# Nanobody variants against a HEPN domain protein

The target was a HEPN domain-containing protein from Alcaligenaceae. The site was a largely helical, glutamate-rich surface, and the binder was a 114-residue nanobody. Nothing was tested at the bench: all structures and binding effects were model predictions.

Target sequence: MQAWLRDSVGKLNDSGLAQATISTRLSAAYDAIFSGALALINAQGYRVDASEGHHKIAIEILASSLGYTEIQHEELQVVRESRNQRYDGRPPSELQVKEAREWAQRTLQDVCHWFEKRHPDLLKK

Starting nanobody: DVQLQESGGGLVQAGGSLRLSCAASGSISSFYSMGWWRQAPGKEREFVARIFRDGGTLLADSVKGRFTISIDSAENTLALQMNRLKPEDTAVYYCFARDDGYYWGQGTQVTVSS

The predicted pose of the binder on its target:
């Protein structure tokens, strides 16, 4: 559990590195979200692999576990979809990265809160 | 209070085109993003397209290559150009705008007949 959260923090930090390409920063922001989702999935006794269909399901479980609204859930799925934007020949914009990073920060905070309520021993650093 | 009003919906044959517009009561440049969602009968509302203040765009996979999202600063409107329409595109289309909050329009019906 700590490994997933440590990975999430590291990916969030990577998403802010000015020397990284904008597509790399967007992917890092999403990876931070996904690592938090894996932490919740594992804590609840589920398993998913890294296939794209399982990414969508992981985001569904994250949003449901955190009590997010339909709109919040769909905003997370938009971040998931944005990873593939480079295949359209149009790189992400700085505001897309900013939005993705804001979601990564929020979900990390909410995942940590979720663990504090249910599994406080797993948050020790 | 932000007011968003969609227009341009209607009935069109498959393969046809429609252009949706969304007018905002305040300056459209005050939002950092705007976009379109749609809801078909009996289904959950789904993302269609997003445009950011800095010009970034994102389209759902189901509409890539067929739909284009744009802002007309002179008219203070958001637009969605929909080409090669399919019956599966039939839905109520909602404009939305975002700053610190979320704002939605009332929706406009798009019906694509086969």
């Amino acid at each position: 559990m700590q490994a997933w959260l440590r990975d999430s923090v590291g990916k969030l930090n990577d998403s802010g590195l000015a020397q990284a390409t904008i597509s790399t920063r967007l992917s890092a922001a999403y990876d931070a979200i996904f690592s938090g989702a894996l932490a919740l999935i594992n804590a609840q006794g589920y398993r998913v692999d890294a296939s794209e269909g399982h990414h969508k399901i992981a985001i569904e479980i994250l949003a449901s576990s955190l009590g997010y609204t339909e709109i919040q859930h769909e905003e997370l799925q938009v971040v998931r979809e944005s990873r593939n934007q480079r295949y359209d020949g149009r790189p992400p914009s700085e505001l897309q990265v900013k939005e993705a990073r804001e979601w990564a920060q929020r979900t990390l905070q909410d995942v940590c809160h979720w663990f504090e309520k249910r599994h406080p021993d797993l948050l020790k650093k | 209070d932000v007011q968003l009003q969609e227009s341009g919906g209607g009935l069109v044959q498959a393969g046809g085109s429609l252009r949706l517009s969304c007018a905002a009561s305040g300056s459209i440049s005050s939002f950092y993003s705007m976009g379109w969602w749609r809801q078909a009968p009996g289904k959950e509302r789904e993302f269609v397209a997003r445009i950011f203040r800095d010009g970034g765009t994102l389209l759902a996979d189901s509409v890539k290559g067929r739909f284009t999202i744009s802002i007309d600063s002179a008219e203070n409107t958001l637009a969605l150009q929909m080409n090669r329409l399919k019956p599966e595109d039939t839905a109520v289309y909602y404009c939305f705008a975002r700053d610190d909050g979320y704002y939605w329009g009332q929706g406009t019906q798009v019906t694509v007949s086969s």

Numbering runs sequentially along each chain, without an antibody scheme. Each variant was built on and compared with the template, the best design up to that point. Mutated residues belong to the binder, and their contact partners to the target.

## R to N at position 53

R53, in CDR2, only grazed the target's L95. Its mutation to N was predicted to destabilize the complex severely. No reliable binding pose emerged, which so marginal a contact did not explain.

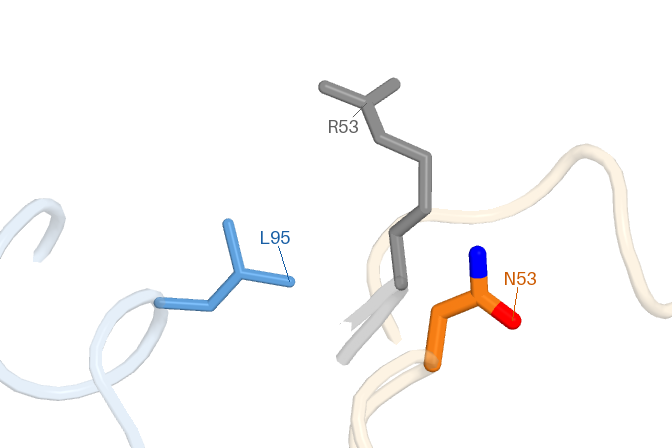
R to N at position 53 near L95, with the old side chain gray, the new one orange and target residues blue. Dashes in these pictures mark polar contacts in a single prediction; only those that persist from model to model count as bonds in the text.

## F to Y at position 52, T to V at position 57

In CDR2, F52 lay against the target's L95, Q96 and E99, and the backbone of T57 hydrogen-bonded to Q85. Predicted affinity increased, and this variant became the template. Both residues kept their contacts, while Y52 added a hydrogen bond to E99 and V57 leaned on R90. Either addition may have helped.

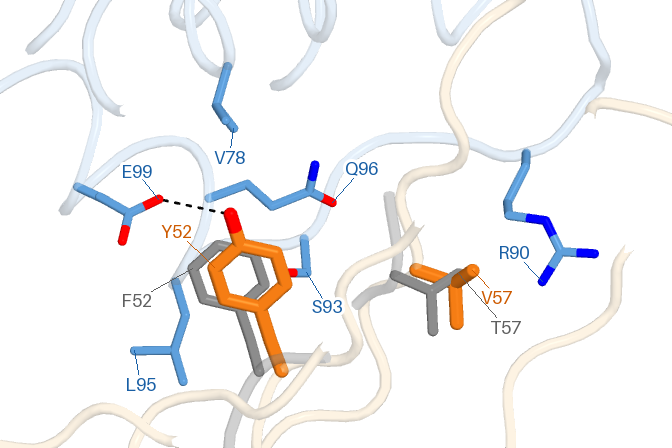
Y52 and V57 with target R90, L95, Q96 and E99.

## Y to W at position 52

Y52 covered the target's L95, Q96 and E99 and hydrogen-bonded to E99. Tryptophan outperformed it in silico and was carried forward. W52 kept these interactions and also reached V78, so its larger ring probably buried more nonpolar surface in this setting.

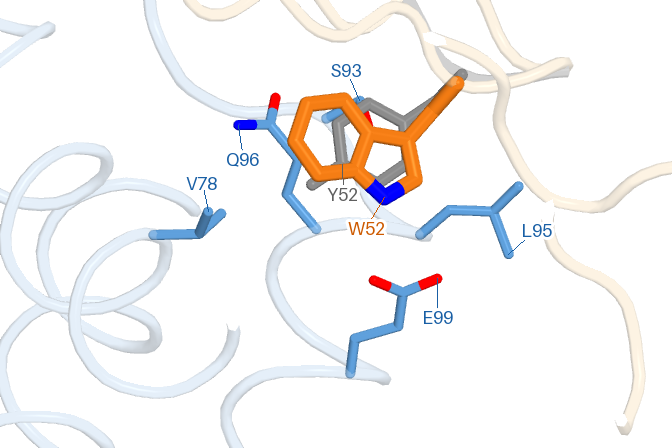
Y to W at position 52 among target V78, L95, Q96 and E99.

## Y to N at position 102

The binder's Y102, in CDR3, rested on I71 and E75. With asparagine, the modelled interaction got weaker. N102 made no lasting contact, and in this template presumably nothing made up for the lost ring.

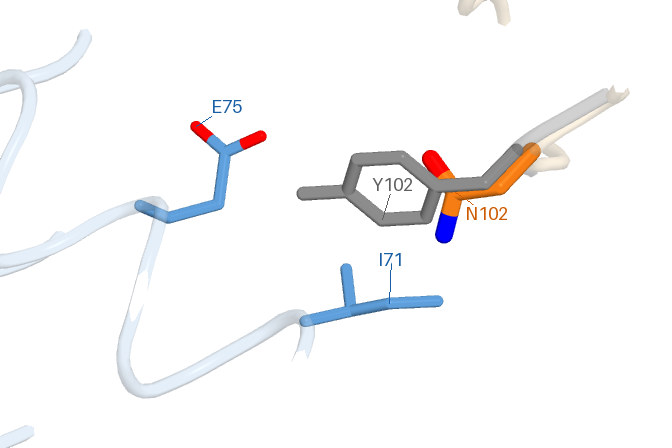
Y to N at position 102 beside target I71 and E75.

## D to E at position 54, G to N at position 56

In CDR2, D54 touched the target's L95 and hydrogen-bonded to S93 and the backbone of E94 and L95. G56 skimmed S93 and Q96. The predicted effect was negative. Yet E54 kept the bonds, and N56 added others to Q96 and the P91 backbone. The binder's V57 did lose R90, but the contacts gave no clear explanation.

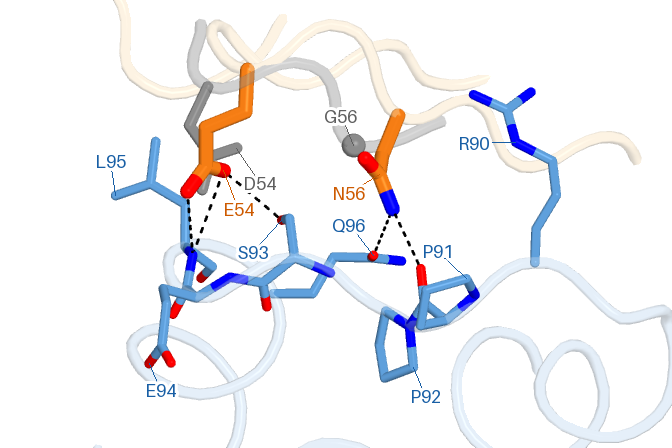
E54 and N56 along the target stretch from R90 to Q96.

## Y to F at position 32, V to L at position 57

Y32, in CDR1, just brushed the target's L95 and E99, while V57 met R90 and bonded to Q85 through its backbone. Predicted affinity hardly moved, so the template stayed. F32 sat more closely on L95 and E99, and L57 reproduced valine's contacts, suggesting that both swaps were conservative.

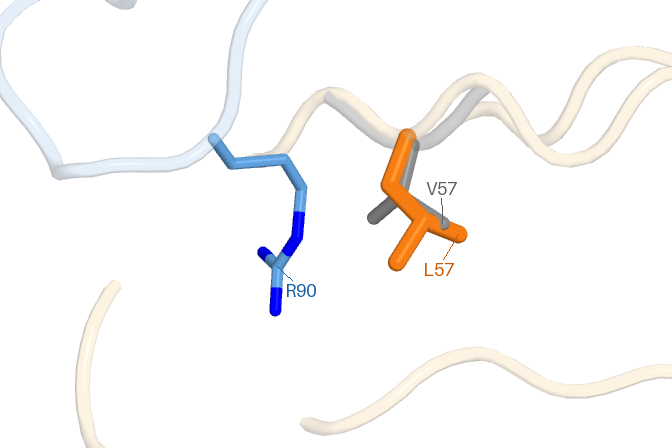
V to L at position 57 next to target R90.

## G to P at position 56, L to G at position 58, L to K at position 59

G56 lightly met the target's S93 and Q96, L58 lay across V78, E81 and Q85, and L59 had no stable partner. The variant underperformed badly in silico. P56 pressed on S93 and Q96, but G58 and K59 held nothing, and the binder's V57 lost Q85 and R90. Removing the leucine at 58 or distorting the backbone could each have been responsible.

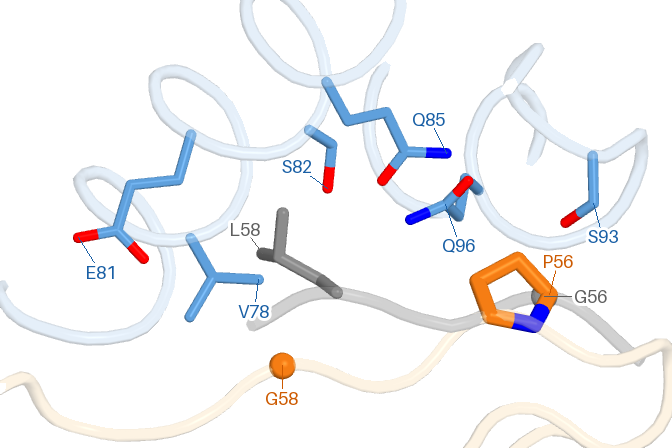
P56 and G58 with target V78, E81, Q85, S93 and Q96.

## Y to F at position 32

This mutation, now made alone, removed the hydroxyl from a ring at the fringe of the target's L95 and E99. The predicted effect was neutral. F32 again packed against both, apparently for little benefit.

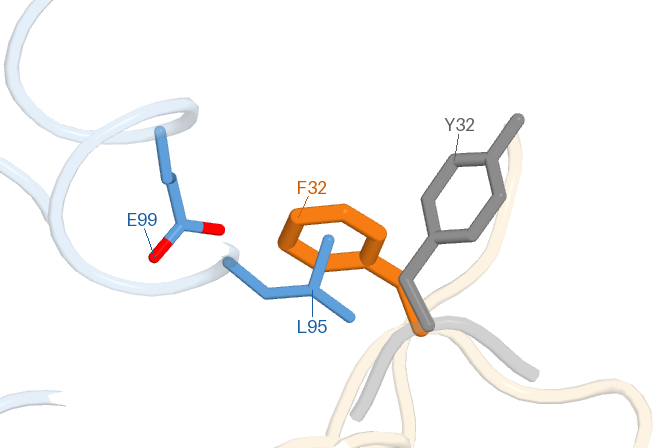
Y to F at position 32 facing target L95 and E99.

## V to Y at position 57, R to S at position 98

V57 contacted the target's Q85 and R90, and the binder's R98, in CDR3, formed salt bridges with E75 and E99. The modelled interaction stayed about as strong, and neither mutation was kept. Y57 gave up Q85 but hydrogen-bonded to R90, while S98 lost both bridges. Either gain and loss cancelled, or the bridges contributed little.

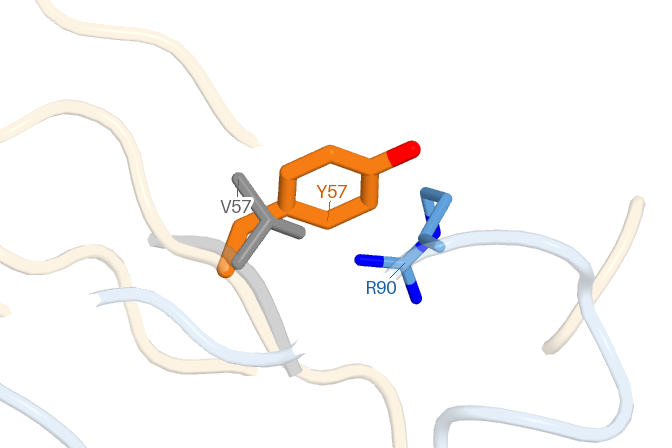
V to Y at position 57 against target R90.

## R to E at position 50, W to K at position 52, Y to H at position 102

R50, in CDR2, formed salt bridges with the target's E75 and E99. W52 spanned V78, L95, Q96 and E99, and Y102 touched I71 and E75. Predicted affinity decreased sharply, and the model could not place the binder with confidence. A glutamate facing two others would be repelled, though losing the aromatic packing may also have mattered.

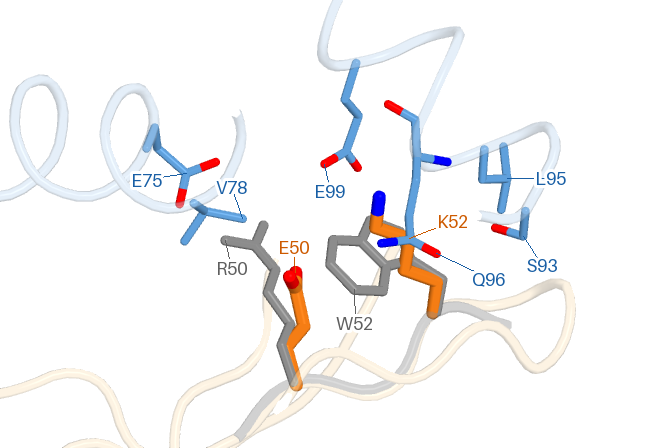
E50 and K52, laid onto the template's pose, near target E75, V78, L95 and E99.

## Y to S at position 32

Y32 had only a glancing contact with the target's L95 and E99. Serine performed about equally in silico and was not adopted. It grazed the same pair, suggesting that this template did not rely on the ring.

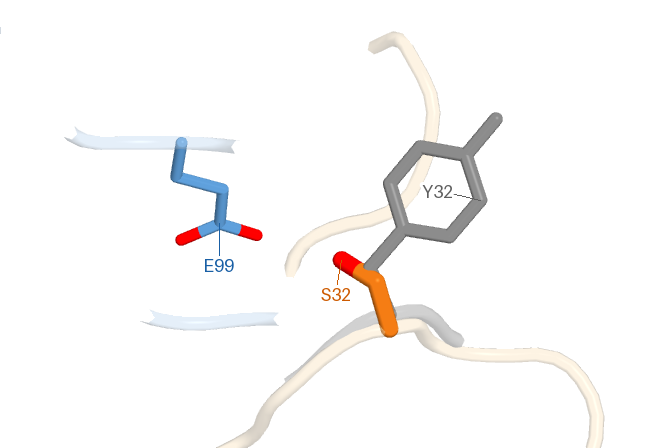
Y to S at position 32 near target E99.

## R to S at position 53

R53 sat at the edge of the target's L95. Serine left predicted affinity essentially unchanged and kept the same faint contact. Arginine therefore seemed dispensable, and the earlier result more likely reflected something particular to asparagine.

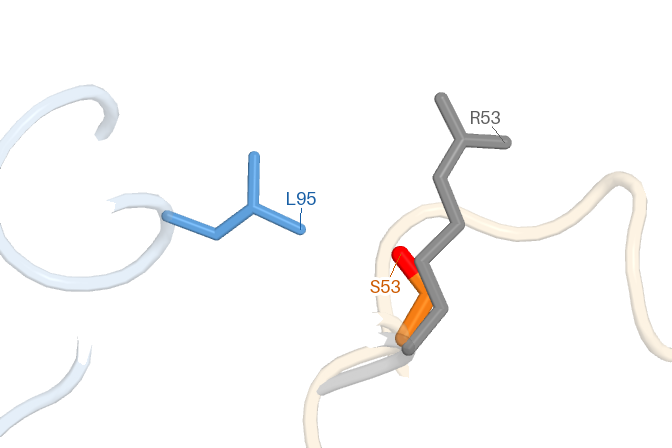
R to S at position 53 beside target L95.

## Y to F at position 32, W to Y at position 52, Y to D at position 102

Y32 skimmed the target's L95 and E99, W52 covered those two plus V78 and Q96, and Y102 lay on I71 and E75. The combination was predicted to stabilize the complex and became the template. F32 packed more closely, Y52 gave up V78 but retained its hydrogen bond to E99, and D102 had no steady partner. The binder's framework residue W37 gained I71 and E75, possibly replacing the lost tyrosine. No single mutation could be credited.

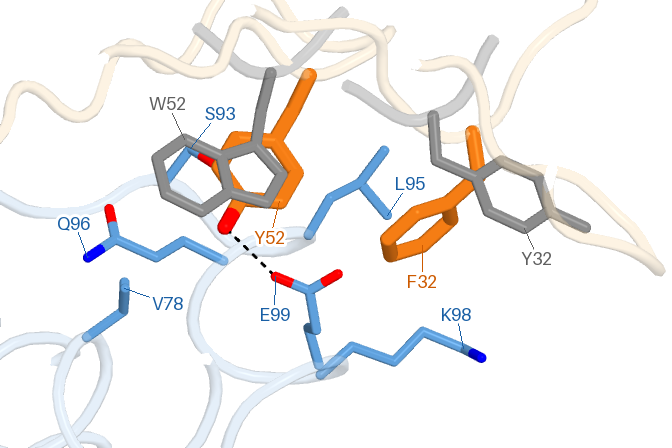
F32 and Y52 with target V78, L95, Q96 and E99.

## Y to L at position 52, D to G at position 54, G to N at position 56

Y52 engaged the target's L95, Q96 and E99, D54 bonded to the S93 to L95 stretch, and G56 brushed S93. The predicted effect was strongly negative. No dependable pose remained, plausibly because the ring and the aspartate's hydrogen bonds disappeared together.

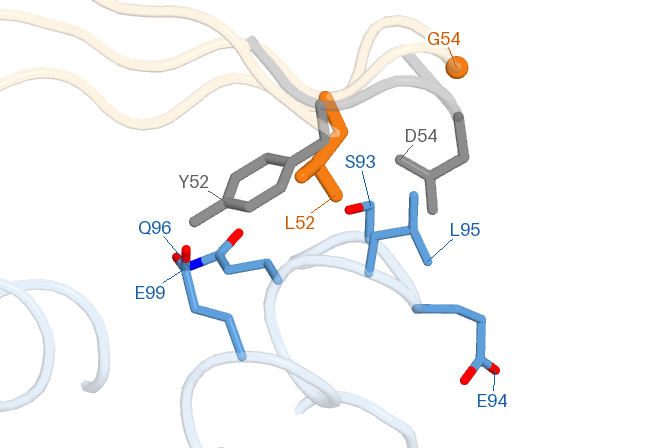
L52 and G54, laid onto the template's pose, by target S93, E94, L95, Q96 and E99.

## Y to W at position 52

Y52 lay on the target's L95, Q96 and E99, now in a binder carrying F32 and D102. Here tryptophan underperformed in silico. It still hydrogen-bonded to E99 but did not reach V78, and the binder's W37, R45 and F47 lost contacts with E75, I71 and E74, respectively. The larger ring's value seemed to depend on the rest of the binder.

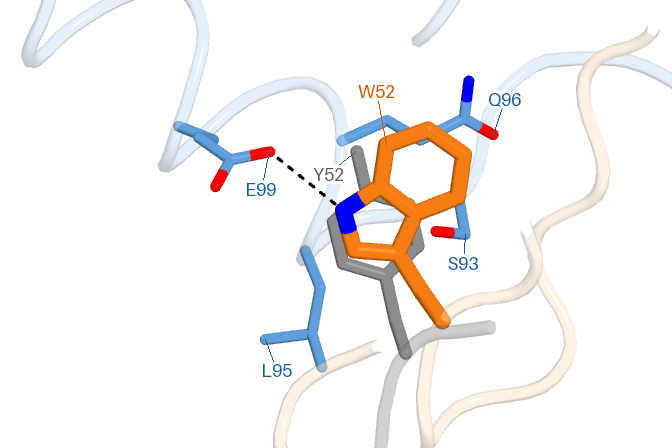
Y to W at position 52 with target S93, L95, Q96 and E99.

## F to R at position 32, D to Y at position 102

F32 packed against the target's L95 and E99, while D102 had no consistent contact. The modelled interaction weakened. Y102 regained I71 and E75, with a hydrogen bond to the latter. R32 formed a salt bridge with the target's E102 but approached its K98, and that repulsion may have outweighed the gains.

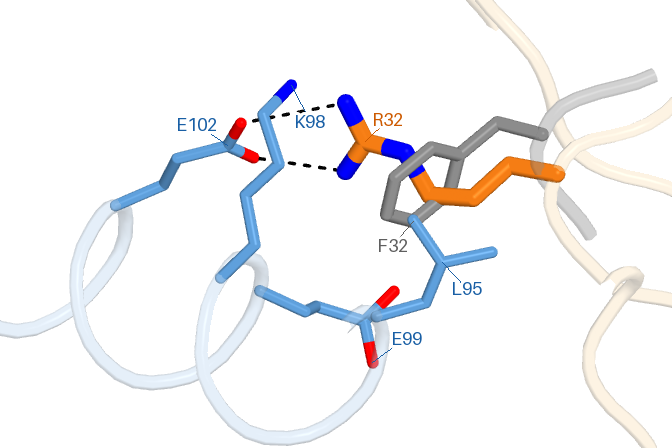
F to R at position 32 among target L95, K98, E99 and E102.

## S to V at position 33, R to N at position 53, L to S at position 58

S33, in CDR1, grazed the target's E99, R53 grazed L95, and L58 rested on V78 and S82. Predicted affinity fell steeply. None of the new residues held a contact, and the binder's R45 and F47 lost interactions with I71 and E74. N53 had been damaging alone, so the lost leucine packing was only one possible cause.

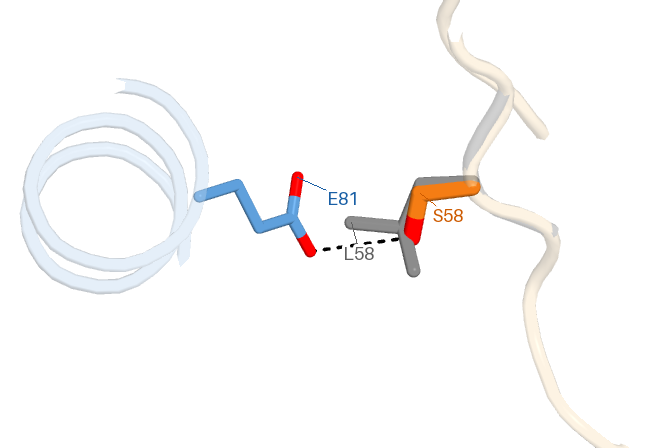
L to S at position 58 near target E81, with the old binder laid onto the new pose.

## F to S at position 32, Y to W at position 52

F32 and Y52 both lay against the target's L95 and E99, and Y52 also met Q96. The pair of mutations was predicted to destabilize the complex. S32 made only faint contact, and W52 kept tyrosine's partners. The same three framework contacts vanished as with W52 alone, pointing to tryptophan as the likelier cause.

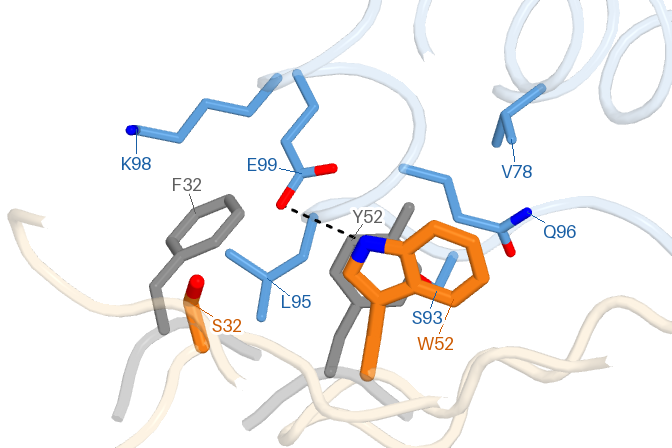
S32 and W52 with target V78, L95, Q96 and E99.

## F to M at position 32, V to I at position 57

F32 touched the target's L95 and E99, and V57 made a backbone hydrogen bond to Q85. There was no appreciable predicted effect, and the template was retained. M32 kept both partners, while I57 traded Q85 for packing on Y87. Both positions appeared to accept various nonpolar side chains.

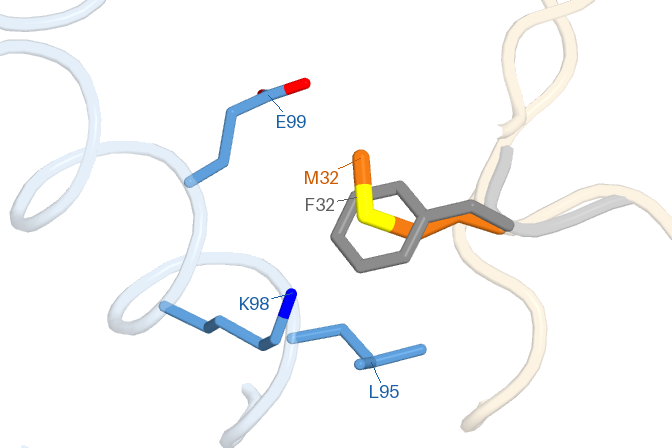
F to M at position 32 beside target L95, K98 and E99.

## The best design

The best design carried Y to F at position 32, F to Y at position 52, T to V at position 57 and Y to D at position 102. It far outperformed the starting nanobody in silico, with a confidently modelled interface.

Final nanobody: DVQLQESGGGLVQAGGSLRLSCAASGSISSFFSMGWWRQAPGKEREFVARIYRDGGVLLADSVKGRFTISIDSAENTLALQMNRLKPEDTAVYYCFARDDGDYWGQGTQVTVSS

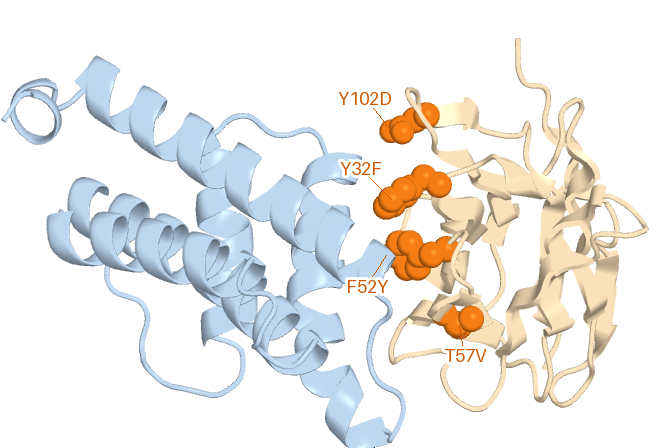
The final complex, with the target pale blue, the binder pale orange and side chains that differ from the start as orange spheres.

## What the target wants from a binder

The predictions favored an interface centered on CDR2. Position 52 suited an aromatic residue that covered the target's L95 and Q96 and hydrogen-bonded to E99, with the choice of tyrosine or tryptophan depending on context. The best design also kept R50 paired with the acidic E75 and E99, D54 bonded to the S93 to L95 stretch, and nonpolar L58 on V78, although none was tested alone. The binder's framework residues W37, R45, F47 and W104 covered the target's I71 to V78 region.

Binder positions 32 and 57 tolerated several uncharged side chains, and R98 could be lost alongside Y57. Position 102 depended on context, since asparagine alone lowered predicted affinity while aspartate belonged to the best combination.

The predictions argued against asparagine at 53. Less directly, they disfavored an acid at 50, a nonaromatic residue at 52, a small one at 58, replacing D54 and G56, and a positive charge at 32 beside the target's K98.